The target was a Spaetzle domain-containing protein from Cicadellinae.

Target sequence: MAMFRAIVLLMAVTTSRAARGGSDSHCLNLPKINRNLRDVFCDQPLYANIIQRNEFTEMLDNICVTYFPLPDDPNTYHIYISRTYCDGSHAVRSYYQVDVEPGMVMAGNPDVTYLYTYFAYAGCSTDLIYRCTLFGEADAEDPYVYGISPICNPIGLSCLRKVQEILEENGLGDLEFYVLPQKLPYRCISQRACVVPSNNNQFYKSVGLPGPINPL

Starting minibinder sequence: MKLKKFSDEEIDKIFKNSPKLKKAFIRLWEIFKVLVDLADKGVDVSGLAVGFKEEDKDSSFFL

The two are predicted to dock like this:
């Protein structure tokens, strides 16, 4: 029997929080690592390896993220999220993401706007990302945190300990996490990331998608 | 489908201390305007962007 091991990260609870910047919003003012997404995401998909645990995330085996910059606006990406569930089912969705500054991006739909902060590098090729609902009806999952990496292996124990330390330093030590097993085949949208998409509709047809729409 | 409209005053108040956030938000809303216009013309945008149909409003599809 293939066992989908969800390693529950048992975090030591601390009530201490790192000092936060003065803000009127419910969004935490976390540090921003100097992360230029074009330099990070070029040439490969990215993989979520740890994600905040809830009833939806604990059903996942793997998540693959592919970023396509728009031809006329290199600070805007059409992003494809490919999810493979532990039962073998699969879903692909996409959305648009706009760069705000190094380490910070914005995405959403007409009803909700999220702000993403790359707030720490945890080692083992893993960046930690904090998502906050900026506008619209707040997701009950605020705060929301995950790790993303160009490496498609499960996150290791030494990195989990480092993640725990970072979360505690940032006042997020109470969050419960799910380690994605990453045991099933990935179904990434496999064109070189960060390459401006060509008019190659044949690629998108081969993966069952209509291709990016350039809203410019 | 109907986009929430923000007045210039609302946007300025929300982003008064962050011109970079304001610029990104305006750009994102320009994209939504194009997608809504496509949907109004009968183009199926649900495979291209989350949240343009009622069944696509599940936030679990954002990472």

All structures and changes in binding described here were computed, not measured.

The mutant R27→L with I31→V was annotated as preserving predicted affinity. In the binder's second helix, L27 gave up a salt bridge to target D73 but kept touching V98 and reached L216. The smaller V31 still met target Y96 and P215. The salt bridge seemed replaceable, and the starting design remained the running best.

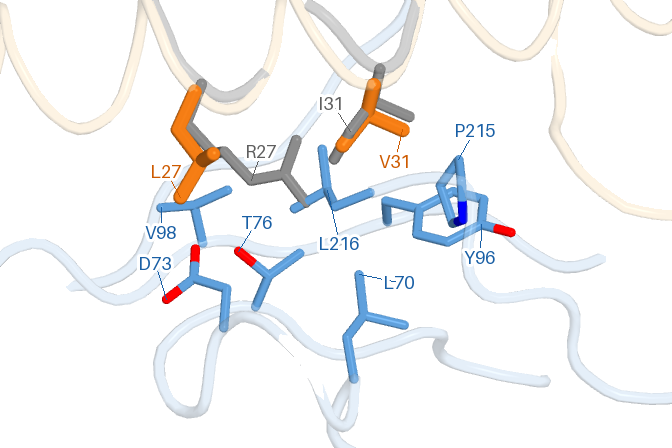
R27→L and I31→V near target D73, Y96, V98, P215 and L216, with old side chains gray, new ones orange and target residues blue. Each close-up shows one of several predicted models, with close polar atoms joined by dashes; the description keeps to bonds found in a majority of the models.

For F52→L with F61→G, the computed verdict was inconsequential. In the binder's C-terminal loop, leucine took over the contact with target P110, while glycine only grazed target R93, where the ring had rested. Neither ring appeared essential in this background.

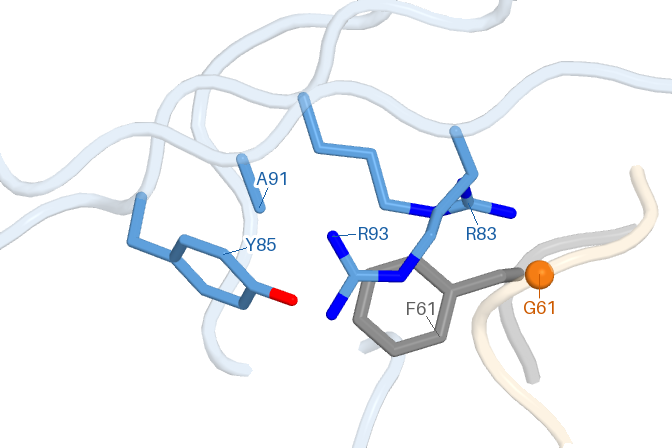
F61→G beside target R83, Y85, A91 and R93.

Here V34→L with V50→N kept predicted binding steady. Helix position 34 exchanged target P215 for L209, and loop residue N50 lay against target R93 and hydrogen-bonded to the S94 backbone. Losses elsewhere, including binder I31 against target P215, may have offset these gains.

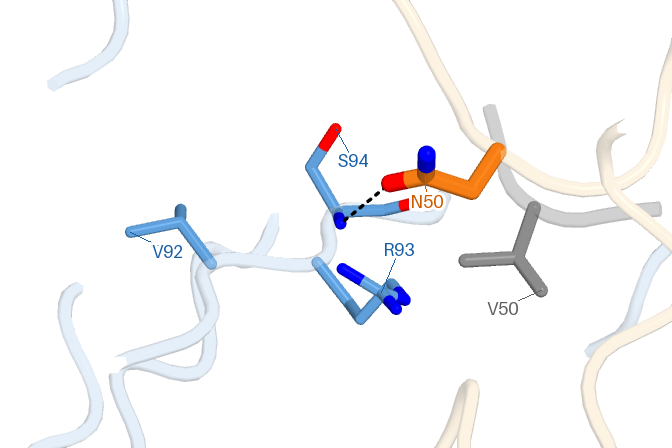
V50→N beside target V92, R93 and S94.

Applied to the running best, V34→L with L63→Q was binding-neutral in the prediction. The binder's terminal leucine had nestled against target I63 and Y146, with a backbone hydrogen bond to R131. The binder shifted and neither new residue held a lasting contact, so the contacts did not explain the tolerance.

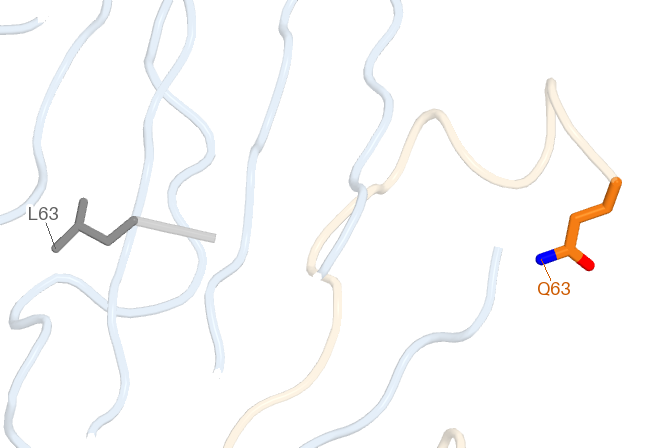
L63→Q, with the old binder overlaid on the new pose and no target residue near enough to draw.

Our model suggested that L21→F with A24→D severely hindered recognition of the target. These second-helix residues had covered a hydrophobic patch formed by target V98, V100, M106 and L115. The mutant could not be placed reliably. Burying aspartate's charge was a plausible cause, though the bulkier phenylalanine could have contributed.

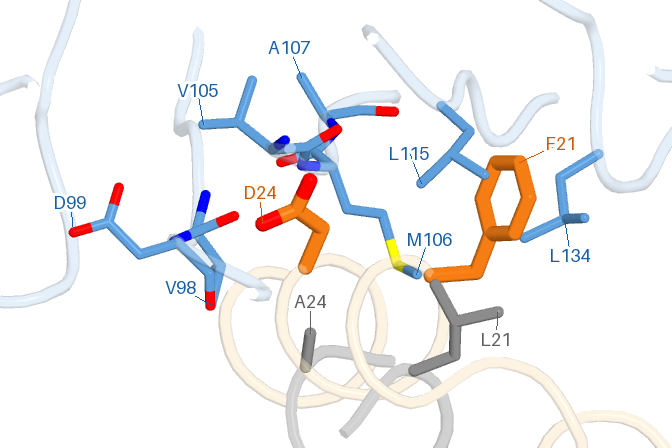
L21→F and A24→D overlaid on the earlier pose, near target V98, M106 and L115.

Introduced into the running best, F25→Q with A49→E produced a predicted loss in binding. Helix residue Q25 still met target M106 and F135 and added a hydrogen bond to T113, while loop position 49 lost its faint contact with target S94. A polar amide may have been a poor substitute for a ring on this greasy surface, but glutamate's effect was not separated.

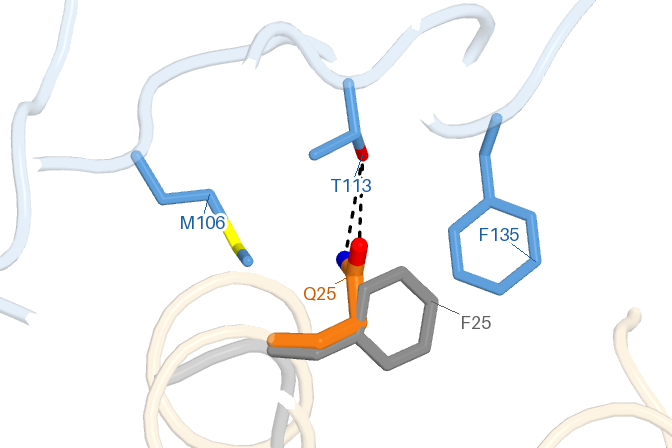
F25→Q among target M106, T113 and F135.

The mutant A24→L with R27→Y was annotated as sharply lowering predicted affinity. Binder A24 had fitted against target V98, V100 and M106, and binder R27 had paired with target D73. No dependable binding arrangement emerged. Since position 27 had tolerated leucine, and both mutants enlarging A24 fared badly, crowding at position 24 was the likelier explanation.

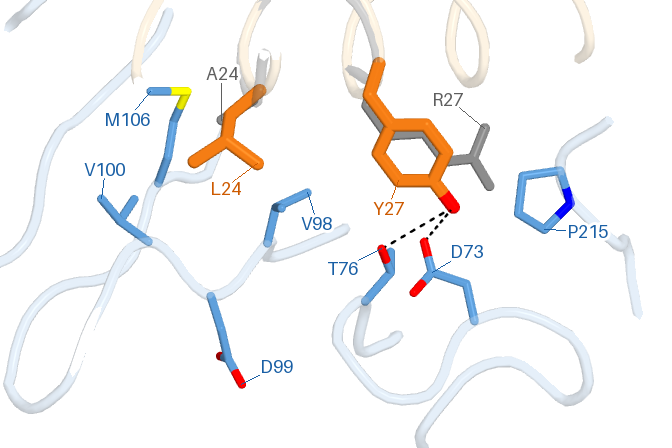
A24→L and R27→Y near target D73, V98, V100 and M106.

For F15→V with K16→G, the computed verdict was beneficial. At the end of the binder's first helix, position 15 left target F135, and both new residues brushed target G21 and G22. Neighboring binder I14 gained a backbone hydrogen bond with target G22 and contact with L134. Less bulk and a more flexible backbone may have let the chains approach. Both mutations were carried forward.

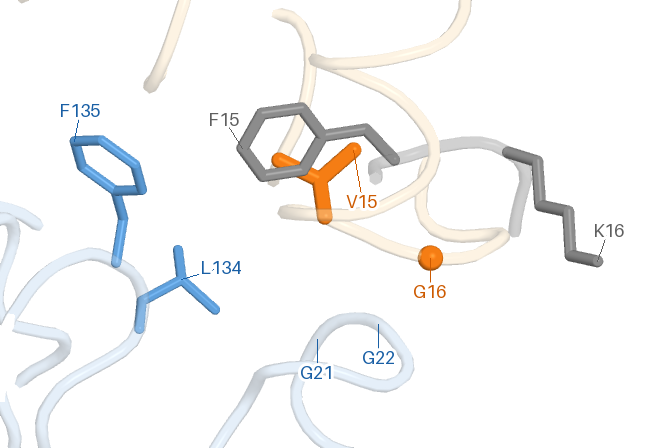
F15→V and K16→G near target G21, G22, L134 and F135.

Here F25→N with D56→N lowered predicted binding. Binder F25 had spanned target M106 and T113, but asparagine reached only M106. Loop position 56 lost its light contact with target R93 and N109, the binder moved, and its K57 salt bridge to target D111 broke. This again hinted that position 25 preferred a large hydrophobic group.

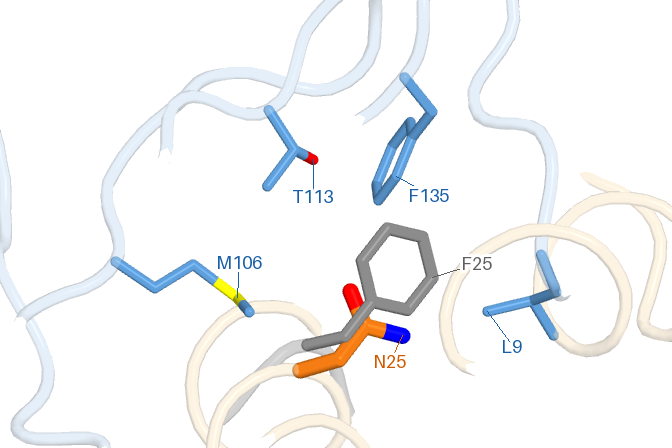
F25→N near target M106, T113 and F135.

Applied to the running best, G47→K with S59→N favored binding in the prediction. In the C-terminal loop, K47 formed a backbone hydrogen bond to target S94, which glycine had only skimmed, and position 59 switched its hydrogen bond from target D139 to N109. Binder S46 and A49 also gained backbone bonds to target R93, suggesting a better-seated loop rather than a charge effect. Both mutations joined the running best.

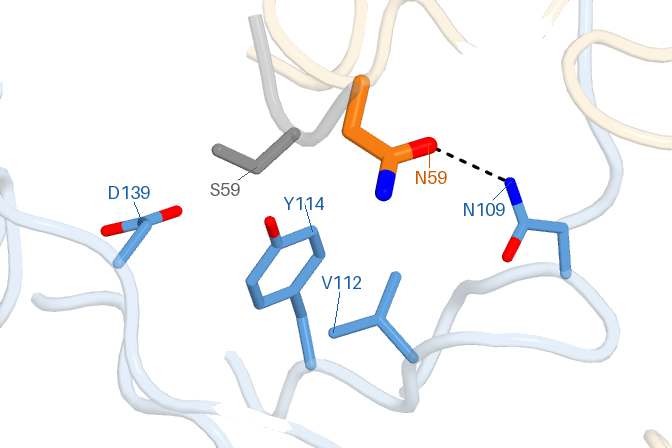
S59→N among target N109, V112, Y114 and D139.

Our model suggested that L21→R with W29→R left recognition of the target about the same. On the second helix, R21 kept target L115 and traded V100 for M104. Binder R29 lost target F135 but stayed against P110, bonding to its backbone. Arginine's long hydrocarbon stem may have stood in for the hydrophobic residues. Neither mutation was kept.

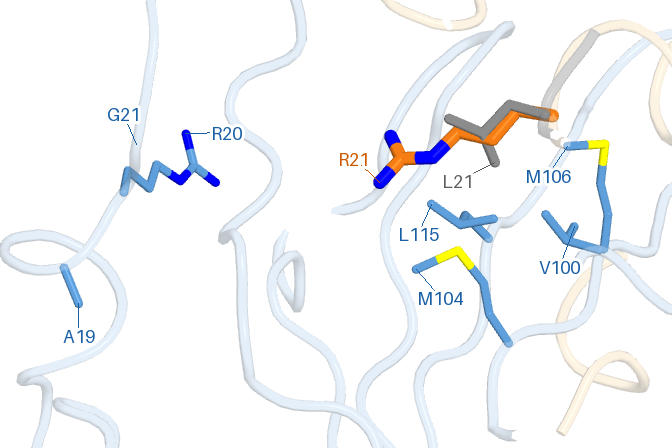
L21→R near target V100, M104 and L115.

Introduced into the running best, V34→I with V50→F produced a predicted gain in binding. Helix position 34, which had lacked a stable partner, now reached target L209. Loop residue F50 lost a backbone bond to target N109 but kept R93 and the backbone pairing with S94, and added Y95. Either larger side chain could have helped by burying more surface, and both were carried forward.

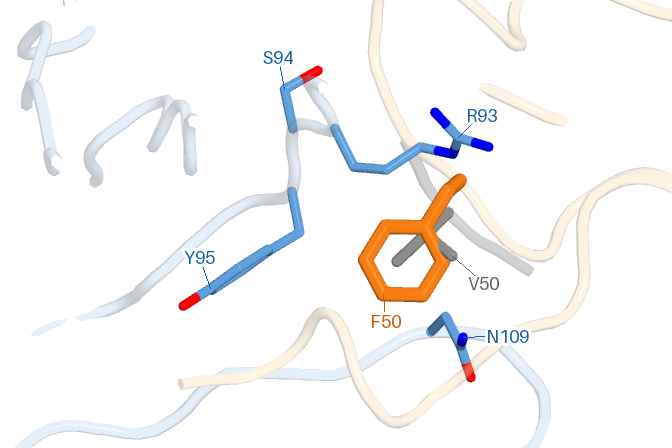
V50→F beside target R93, S94, Y95 and N109.

The mutant G16→K with A49→L was annotated as greatly lowering predicted affinity. Restoring lysine removed the loop's light contact with target G21 and G22, while L49 left target Y96, where alanine had fitted. The binder shifted, and its I14 lost the hydrogen bond to target G22. Leucine may have been too large for its site, with lysine possibly adding to the cost.

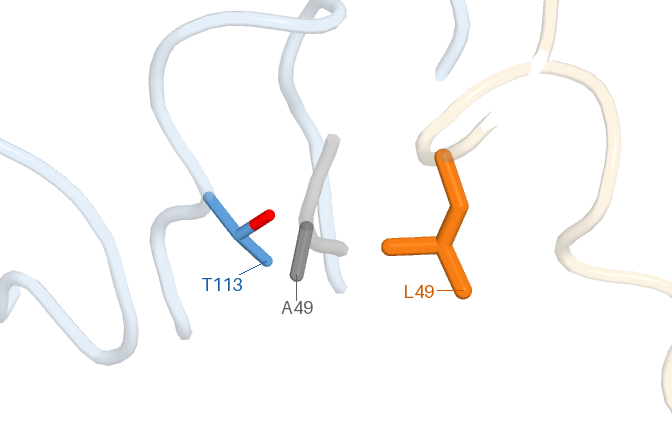
A49→L near target T113, with the old binder overlaid on the new pose.

For G16→K with G51→D, the computed verdict was detrimental. Binder K16 grazed target D24 and S25 instead of G21 and G22, and binder D51 lost glycine's slight contact with target N109 and P110. The bond from binder I14 to target G22 vanished again, although the double arginine mutant had shed it harmlessly. Lost flexibility in either loop may have mattered more.

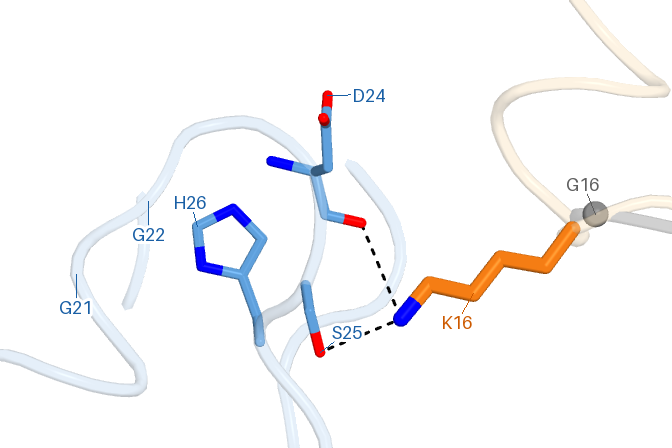
G16→K near target G21, G22, D24 and S25.

Here L48→V with F62→L lowered predicted binding. Loop residue V48 retained the backbone bonds to target H78 and S94. Binder F62 had sat among target Y95, G108, N109, V112 and Y114, whereas leucine moved to I81 and R83, leaving binder F61 to fill part of the vacancy. Losing the ring's fit was the more probable cause.

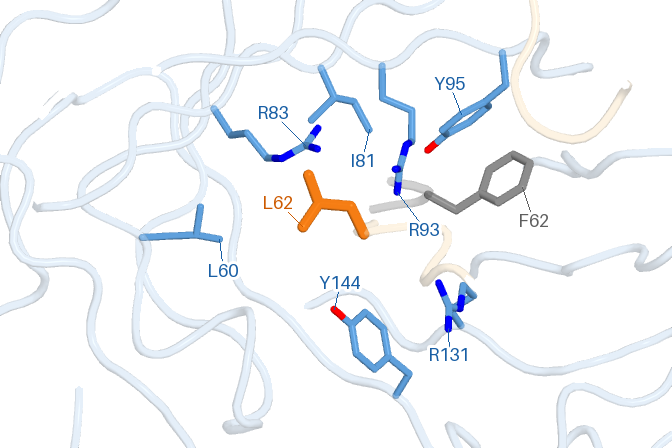
F62→L among target I81, R83, Y95, R131 and Y144.

Applied to the running best, K4→G with F61→V strongly disfavored binding in the prediction. The binder's N-terminal loop lost its K4 contact with target F135, and as the pose changed, binder M1 and L3 left target P110. Binder F61 had rested on target R83, A91 and R93, a surface valine scarcely reached. Because F61→G had been tolerated earlier, the cost may have come from K4→G, valine's branched shape, or a greater reliance on F61 in the remodelled loop.

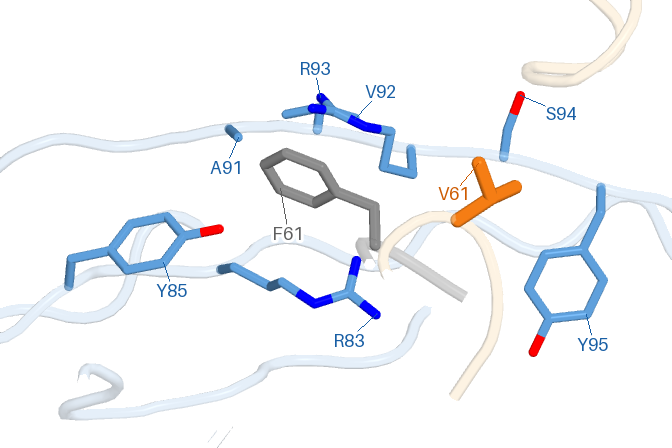
F61→V near target R83, A91, R93 and Y95.

The best design overall combined F15→V, K16→G, V34→I, G47→K, V50→F and S59→N. It was predicted to bind far better than the start, with a confidently modelled interface.

Final sequence: MKLKKFSDEEIDKIVGNSPKLKKAFIRLWEIFKILVDLADKGVDVSKLAFGFKEEDKDNSFFL

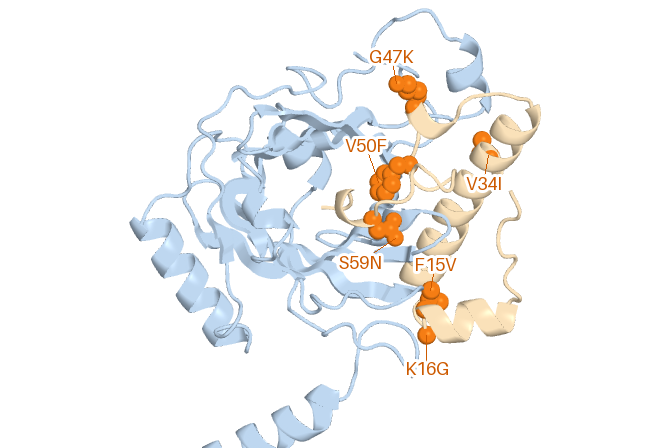
The whole final complex, with the target pale blue, the binder pale orange and side chains that differ from the start as orange spheres.

Against this target, the predictions favored a hydrophobic helix face: a small A24 against target V100 and M106, an aromatic F25 against target M106 and T113, and binder L28, I31, F32 and L35 across target Y96, V98 and M106 to N109. Binder I34 extended that face to target L209.

They also favored a C-terminal loop whose backbone bonded to target S94, with aromatic F50 and F62 around target Y95, a small A49 on target Y96, and a polar N59 reaching target N109. After the first helix, glycine suited binder position 16, beside target G22.

Binder positions 21, 27, 29, 52 and 63 each tolerated a substitution. Since all mutations came in pairs, the warnings remained inferences: the predictions favored avoiding bulk or charge at 24 and 49, polar amides at 25, charged replacements for G16 and G51, loss of the ring at 62, and trimming K4 and F61 together.